# Mutations in a minibinder against a GCN5 N-acetyltransferase

The target was N-acetyltransferase GCN5 from Methylobacterium.

Target sequence: MSTKTFSVRRAKPADIGMLSAVFDAAWREAYQGVIPGVALERFIAKRGPASWRGMIGRGRGLAAMEFGDNLVAYAAYGRARDRSLTAEGEVDEIYVAPEYQGLGLGSRLFRAVRNDLADHGLARVGVWALADNGRARAFYEALGGRAGPEAIERVSGSCLPKVGYLFG

Starting minibinder sequence: MEELEEILKKFKKVFKEAEELLEKKEGKDPEIAKVLKGFGKRLKEFIKIAKDSGKKEEALKKAEKKLKVLKELKKQLE

Predicted structure:
């Protein structure tokens, strides 16, 4: 029997506090020094309880990974909205709390998300990574992602190059 | 930095104990084995960083956080 130590499930409204903590910690670690500080603070401030409730209750997938009584990672995903990505499904966000990184949990979460997307007919999956986010790029490349589309992410007046990674 | 060396000693001990517990389990869980392999890689990384005096403080913080998670994993294997 597989252990229940690390489990992936659909996020629930009761998870919002822990989801917010994972988001805050992971975003600051990932993007401090990659995007302008004012933009970083704005993105973090916009992710309040109402934003989380919207993500949980409406239209797209929000997966949470448990370890014991903690949530340690989450992913937001769904049908691709960005036509330049040339994919059926899109992973909008995938983050692992910093103290849980480097243990293969992100890979496990990503595979679970891809399986769920494939179950809904969205087997070709894309994800954007900022060009300067070397950790994210290495993660997707190690999972077999193929770098394809390139674009510009506009963040508070800044132009940040990004690379699309394609799976399937 | 004696604190870092103390933490690394504890990390090695807890890591070996967790390996032994996993080895004793019938039908070894491949997900736990992968996670434990990840801790082994982090331990090697922290030992390497500890040889660089300019990075010891960063390594201490990371090792302390990872040791906490490793102890929790070991507890769940017991």
């Amino acid at each position: 029997m597989s252990t229940k130590t690390f489990s992936v499930r659909r996020a629930k409204p009761a998870d919002i506090g822990m989801l917010s903590a994972v988001f805050d910690a992971a975003w600051r670690e990932a993007y401090q020094g990659v995007i302008p500080g004012v933009a970083l603070e704005r993105f973090i401030a916009k992710r309040g309880p109402a934003s989380w409730r919207g993500m949980i209750g409406r239209g797209r997938g929000l997966a949470a990974m448990e370890f014991g009584d903690n949530l340690v990672a989450y992913a937001a995903y769904g049908r691709a909205r960005d036509r330049s990505l040339t994919a059926e499904g899109e992973v909008d966000e995938i983050y692992v709390a910093p103290e849980y990184q480097g243990l293969g949990l992100g890979s496990r979460l990503f595979r679970a998300v891809r399986n769920d997307l494939a179950d809904h007919g969205l087997a070709r999956v894309g994800v954007w990574a900022l060009a300067d986010n070397g950790r994210a790029r290495a993660f997707y490349e190690a999972l077999g992602g193929r770098a394809g589309p390139e674009a510009i992410e506009r963040v508070s007046g800044s132009c940040l190059p990004k690379v699309g990674y394609l799976f399937g | 930095m004696e604190e870092l060396e103390e933490i690394l000693k504890k990390f090695k001990k807890v890591f070996k104990e967790a390996e032994e517990l996993l080895e004793k389990k019938e039908g070894k869980d491949p997900e736990i084995a992968k996670v434990l392999k990840g801790f082994g890689k982090r331990l090697k990384e922290f030992i390497k960083i500890a040889k660089d005096s300019g990075k010891k403080e960063e390594a201490l913080k990371k090792a302390e956080k990872k040791l906490k998670v490793l102890k929790e994993l070991k507890k769940q294997l017991e």

All structures, and every judgment of whether a mutation strengthened, weakened or preserved binding, were computed rather than measured.

## Binder helix 2 against target Phe6 and Leu103

The first variant, with tryptophan in place of the binder's Val35, was predicted to be strongly deleterious relative to the starting baseline. Valine had rested against target Phe6 and Leu103, whereas tryptophan gave no reliable model of the complex. Its large, rigid ring probably did not fit there.

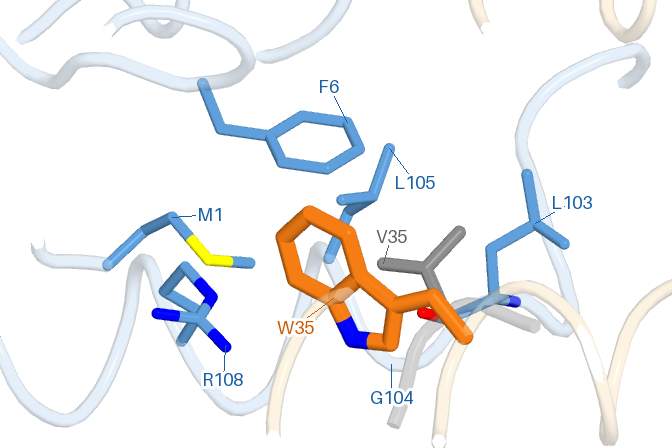
Tryptophan (orange) in place of Val35 (gray), with target residues including Phe6, Leu103 and Leu105 in blue. Each close-up shows one of several predicted models, with close polar atoms joined by dashes; some don't hold up in repeat predictions, and the text doesn't count them.

Lysine in place of Ile32, together with histidine in place of Phe39, scored far below the baseline. Ile32 had contacted target Thr5 and Phe6, and Phe39 had covered target Leu103. The variant could not be placed confidently, perhaps because polar side chains suited these largely nonpolar partners poorly.

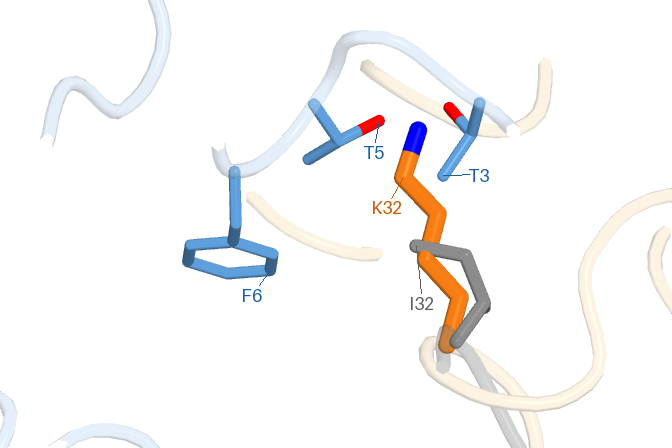
Lysine in place of Ile32, overlaid on the baseline pose near target Thr3, Thr5 and Phe6.

## The surface around target Phe6 and Phe67

Phenylalanine in place of Leu73, in helix 3, was computed to be favorable and became the baseline. Leucine had only grazed target Thr5, Phe6 and Phe67, while the new ring packed against both phenylalanines. The larger aromatic side chain appeared to close a gap.

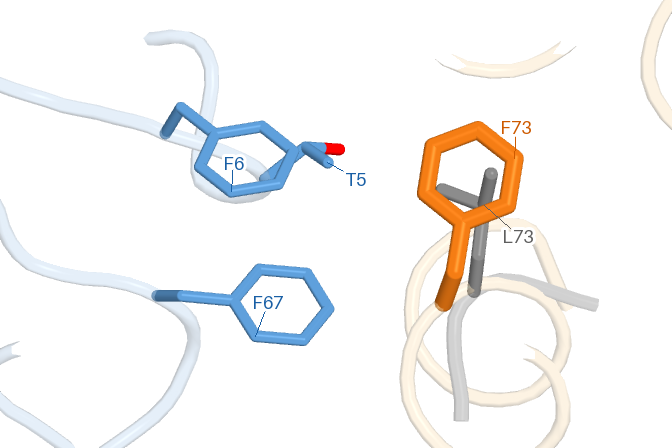
Phenylalanine in place of Leu73, beside target Thr5, Phe6 and Phe67.

The next variant had glutamate in place of Asp29, methionine in place of both Glu31 and Val35, and glycine in place of Arg42. It was predicted to be neutral and was not kept. Both methionines reached target Phe6 and Leu105, but Glu31's salt bridge to target Arg111 and Arg42's hydrogen bond to the backbone of target Gly102 disappeared. Added nonpolar packing may have offset the polar losses.

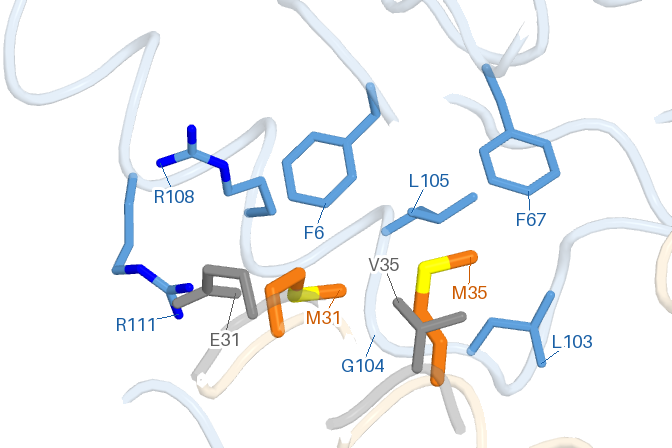
Methionine in place of Glu31 and Val35, near target Phe6, Leu103, Leu105 and Arg108.

Threonine in place of Lys34, with leucine in place of Gln76, scored above the baseline, and both were carried forward. Lys34 had put a positive charge close to target Arg111, whereas the uncharged threonine merely brushed target Leu103. Leu76 kept glutamine's contact with target Phe67 and added Thr5 and Gly68. Reduced repulsion, broader packing or both could explain the gain.

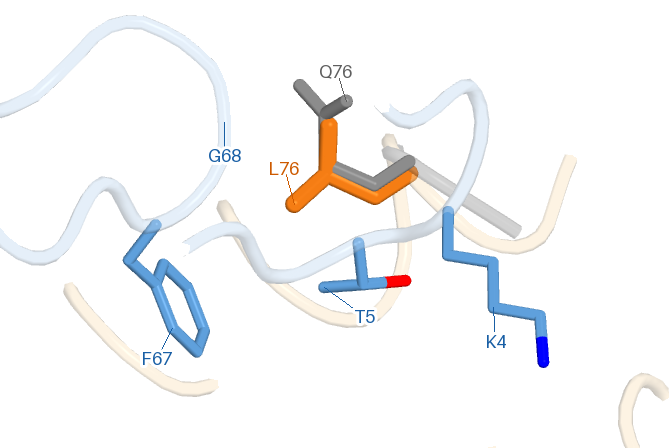
Leucine in place of Gln76, beside target Thr5, Phe67 and Gly68.

## Target Glu99 to Arg108 and the adjoining surface

Methionine in place of Arg42 and glutamine in place of Val69 were together expected to hurt severely. In the baseline, Arg42 had hydrogen-bonded to target Gly102, and Val69 had nestled against target Phe67, Glu99 and Tyr100. No trustworthy complex emerged. Methionine's side chain could not donate that hydrogen bond, and glutamine may have been too long or polar for valine's site.

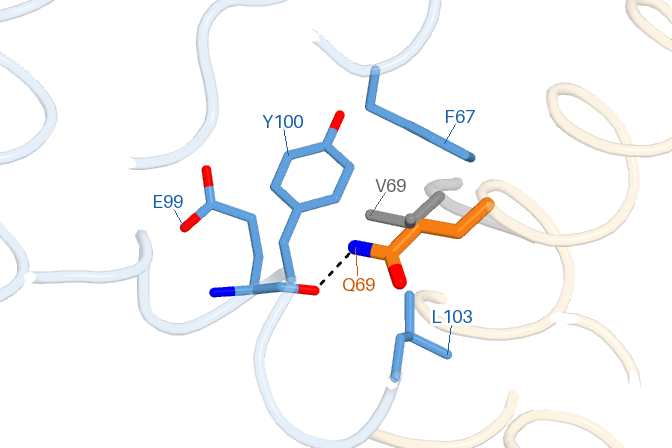
Glutamine in place of Val69, among target Phe67, Glu99, Tyr100 and Leu103.

Alanine in place of Val35 scored about level with the baseline and was not adopted. Like valine, it contacted target Phe6, although binder Arg42 lost its hold on target Gly102. A methyl group seemed sufficient at position 35.

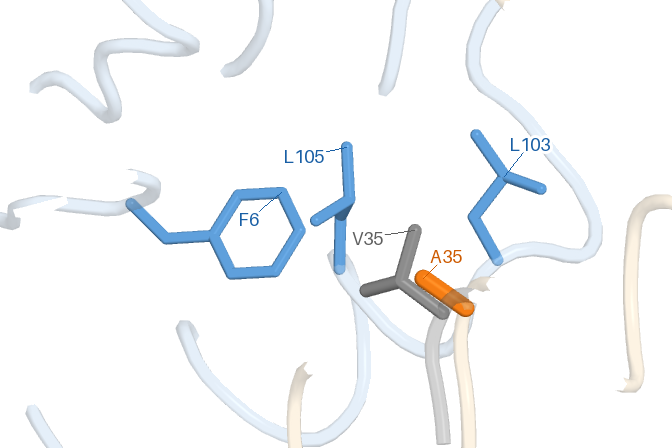
Alanine in place of Val35, near target Phe6, Leu103 and Leu105.

Another variant combined glutamate in place of Asp29, tyrosine in place of Glu31, serine in place of Arg42 and methionine in place of Val69. It was computed to be highly unfavorable, and its position on the target was uncertain. Asp29 had made no lasting contact, so likelier causes were removing Glu31's salt bridge to target Arg108, shortening the side chain that reached target Gly102, or crowding Val69's site beside target Tyr100.

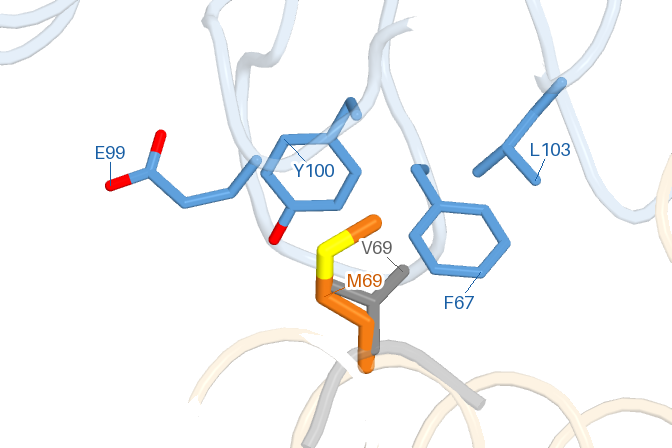
Methionine in place of Val69, among target Phe67, Glu99, Tyr100 and Leu103.

Leucine in place of Glu31, tryptophan in place of Lys66, glycine in place of Phe73 and methionine in place of Leu76 jointly scored far below the baseline. Leu31 touched target Phe6 and Arg108 but could not form the salt bridge. Trp66 lost lysine's hydrogen bonds to the target backbone at Glu99 and Gln101, although binder Arg42 shifted there from target Gly102. Gly73 scarcely reached target Phe67, while Met76 kept leucine's partners. The lost ring and polar contacts were plausible causes, but their effects could not be separated.

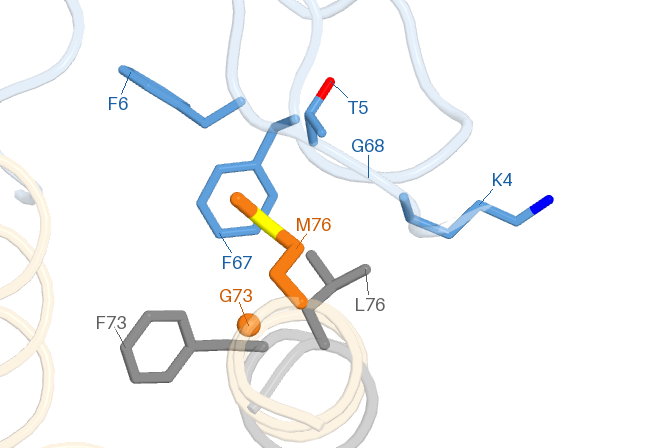
Methionine in place of Leu76 and glycine in place of Phe73, near target Thr5, Phe6, Phe67 and Gly68.

Aspartate in place of Glu31 was predicted to be neutral, leaving the baseline unchanged. The shorter acid preserved the salt bridge to target Arg108 and also touched target Phe6, suggesting that either length could position the charge.

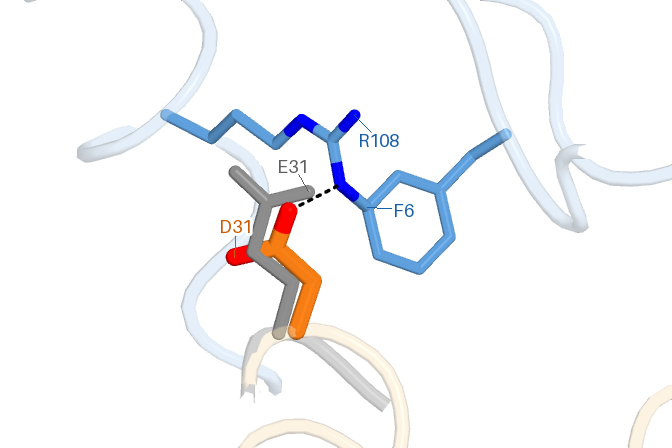
Aspartate in place of Glu31, beside target Phe6 and Arg108.

A variant with serine in place of Glu2, valine in place of Ile7, alanine in place of Val35 and arginine in place of Lys68 was predicted to be beneficial and became the baseline. Binder positions 2, 7 and 68 had no persistent target contact before or after. Ala35 still met target Phe6, and Arg42 again let go of target Gly102. Since alanine alone had been neutral, the contacts did not explain the gain.

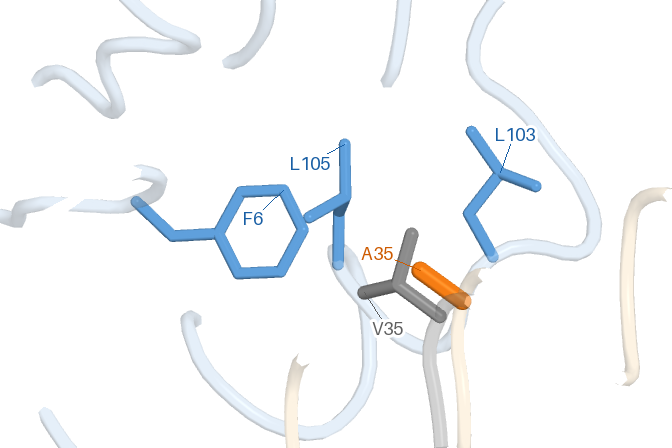
Alanine in place of Val35, with target Phe6, Leu103 and Leu105.

On this baseline, aspartate in place of Glu31 was expected neither to help nor to hurt, and was not kept. It retained glutamate's packing against target Phe6 and salt bridge to target Arg108, and added a bridge to target Arg111. The extra pairing may have been worth little because water competes for surface charges.

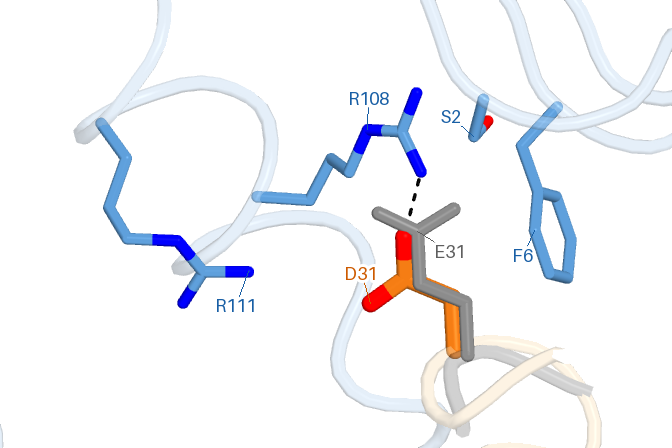
Aspartate in place of Glu31, near target Phe6, Arg108 and Arg111.

## Binder helix 3 along target Phe67

Tyrosine in place of Leu76 was computed to be strongly unfavorable. Leucine had spanned target Thr5, Phe67 and Gly68, but tyrosine held only Thr5. Binder Ile32 and Ala35 also parted from target Phe6, and Val69 from target Phe67, suggesting that the bulky ring shifted both helices.

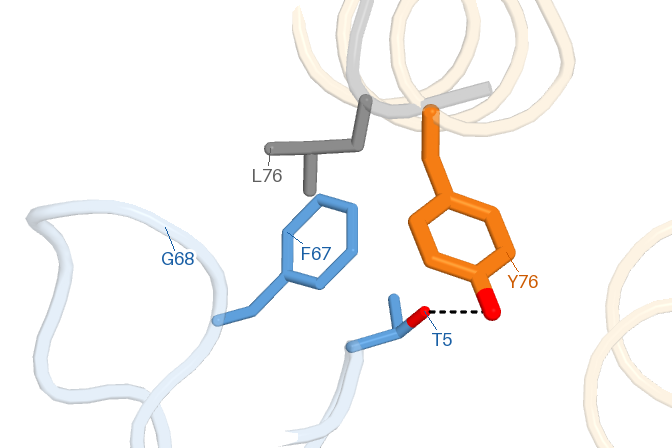
Tyrosine in place of Leu76, beside target Thr5, Phe67 and Gly68.

With methionine in place of Val69 as its only mutation, the next variant scored far below the baseline. Valine's contacts with target Phe67, Glu99 and Tyr100 gave way to an unreliable model. The site apparently needed a compact side chain, consistent with the earlier combinations that lengthened this residue.

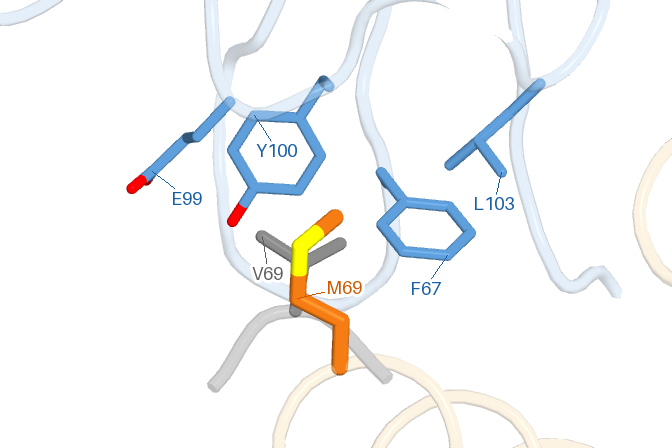
Methionine in place of Val69, with target Phe67, Glu99, Tyr100 and Leu103.

## Binder helix 2 and the preceding loop

Leucine in place of Asp29, valine in place of Ala35, isoleucine in place of Gly38 and valine in place of Phe39 were together predicted to be highly deleterious. No dependable pose resulted. Gly38 had lightly touched target Gly102 and Leu103, so isoleucine may have crowded that loop, while Val39 may have fallen short of target Leu103. Val35, present in earlier baselines, was a less likely cause.

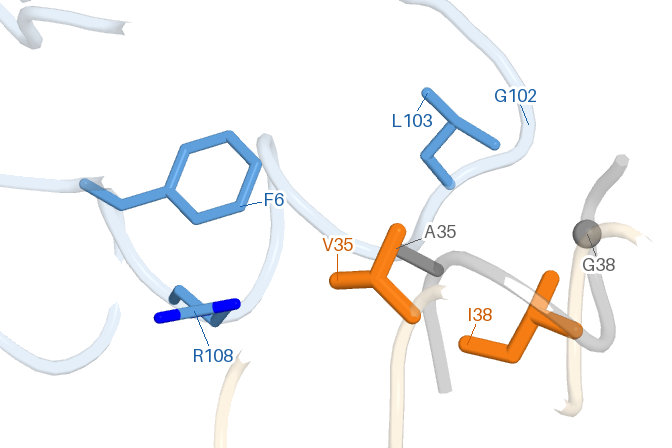
Valine in place of Ala35 and isoleucine in place of Gly38, near target Phe6, Gly102, Leu103 and Arg108.

Histidine in place of each of Glu31, Gly38 and Phe39, with leucine in place of Phe73, was expected to hurt greatly. The mutations removed the acid paired with target Arg108, replaced the phenyl rings against target Leu103 and Phe67, and added bulk near target Gly102. Any of these could have contributed, and the complex was too uncertain to show new contacts.

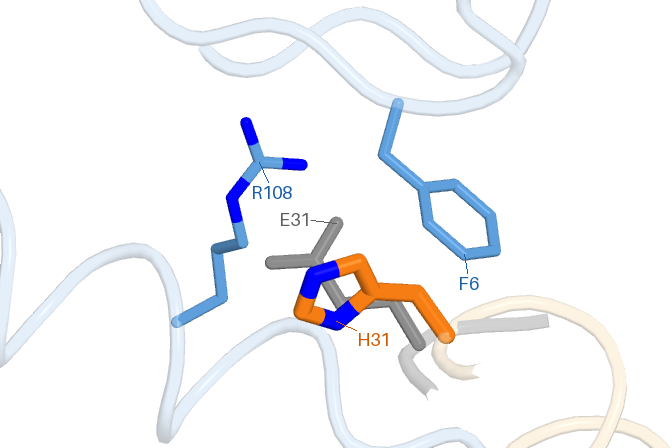
Histidine in place of Glu31, overlaid on the baseline pose beside target Phe6 and Arg108.

A variant carrying glutamate in place of Asp29, lysine in place of Glu31, aspartate in place of Gly38 and leucine in place of Phe39 scored far below the baseline. It had no well-defined position on the target. Lysine would presumably repel target Arg108, glutamate's former partner, while a new charge at position 38 and a smaller side chain at 39 may have disturbed packing around target Leu103.

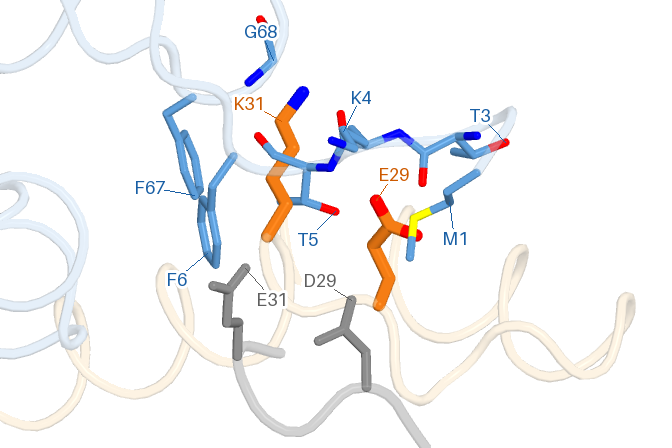
Lysine in place of Glu31 and glutamate in place of Asp29, overlaid on the baseline pose with target Thr3, Lys4, Thr5 and Phe6.

## The interface as a whole

The best design carried Ser2, Val7, Thr34, Ala35, Arg68, Phe73 and Leu76. It scored far above the starting design, and its interface was predicted with confidence.

Final sequence: MSELEEVLKKFKKVFKEAEELLEKKEGKDPEIATALKGFGKRLKEFIKIAKDSGKKEEALKKAEKKLRVLKEFKKLLE

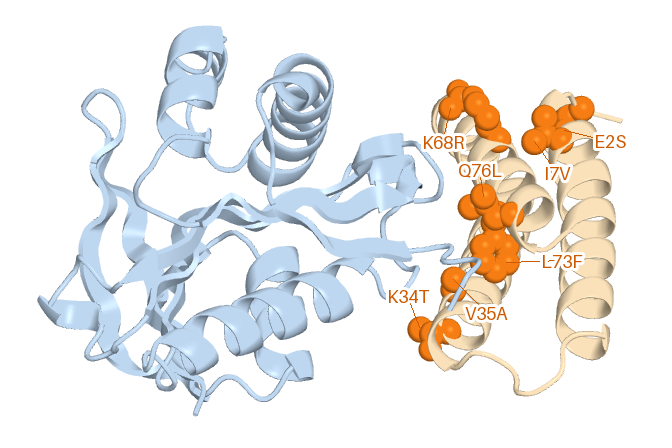
The final complex, with the target pale blue, the binder pale orange and side chains that differ from the start as orange spheres.

The predictions favored a closely fitted nonpolar face over target Phe6, Phe67 and Leu103. On binder helix 3, this meant compact valine at 69, phenylalanine at 73 and an aliphatic residue such as leucine at 76. On helix 2, alanine or valine sufficed at 35, and Ile32, Gly38 and Phe39 appeared worth keeping, although they were changed only in combinations.

The favored polar contacts were an acid at binder position 31 facing target Arg108, and binder Lys66 bonding to the target backbone at Glu99 and Gln101. Binder Glu72, never varied, lay against target Phe67 and hydrogen-bonded to target Tyr100, whereas Arg42's bond seemed dispensable. The predictions disfavored tryptophan at 35, methionine at 69 and tyrosine at 76. Less directly, they argued against polar residues at 32 and 39, bulk at 38, and positive charge at 31 or 34 near the target's arginines.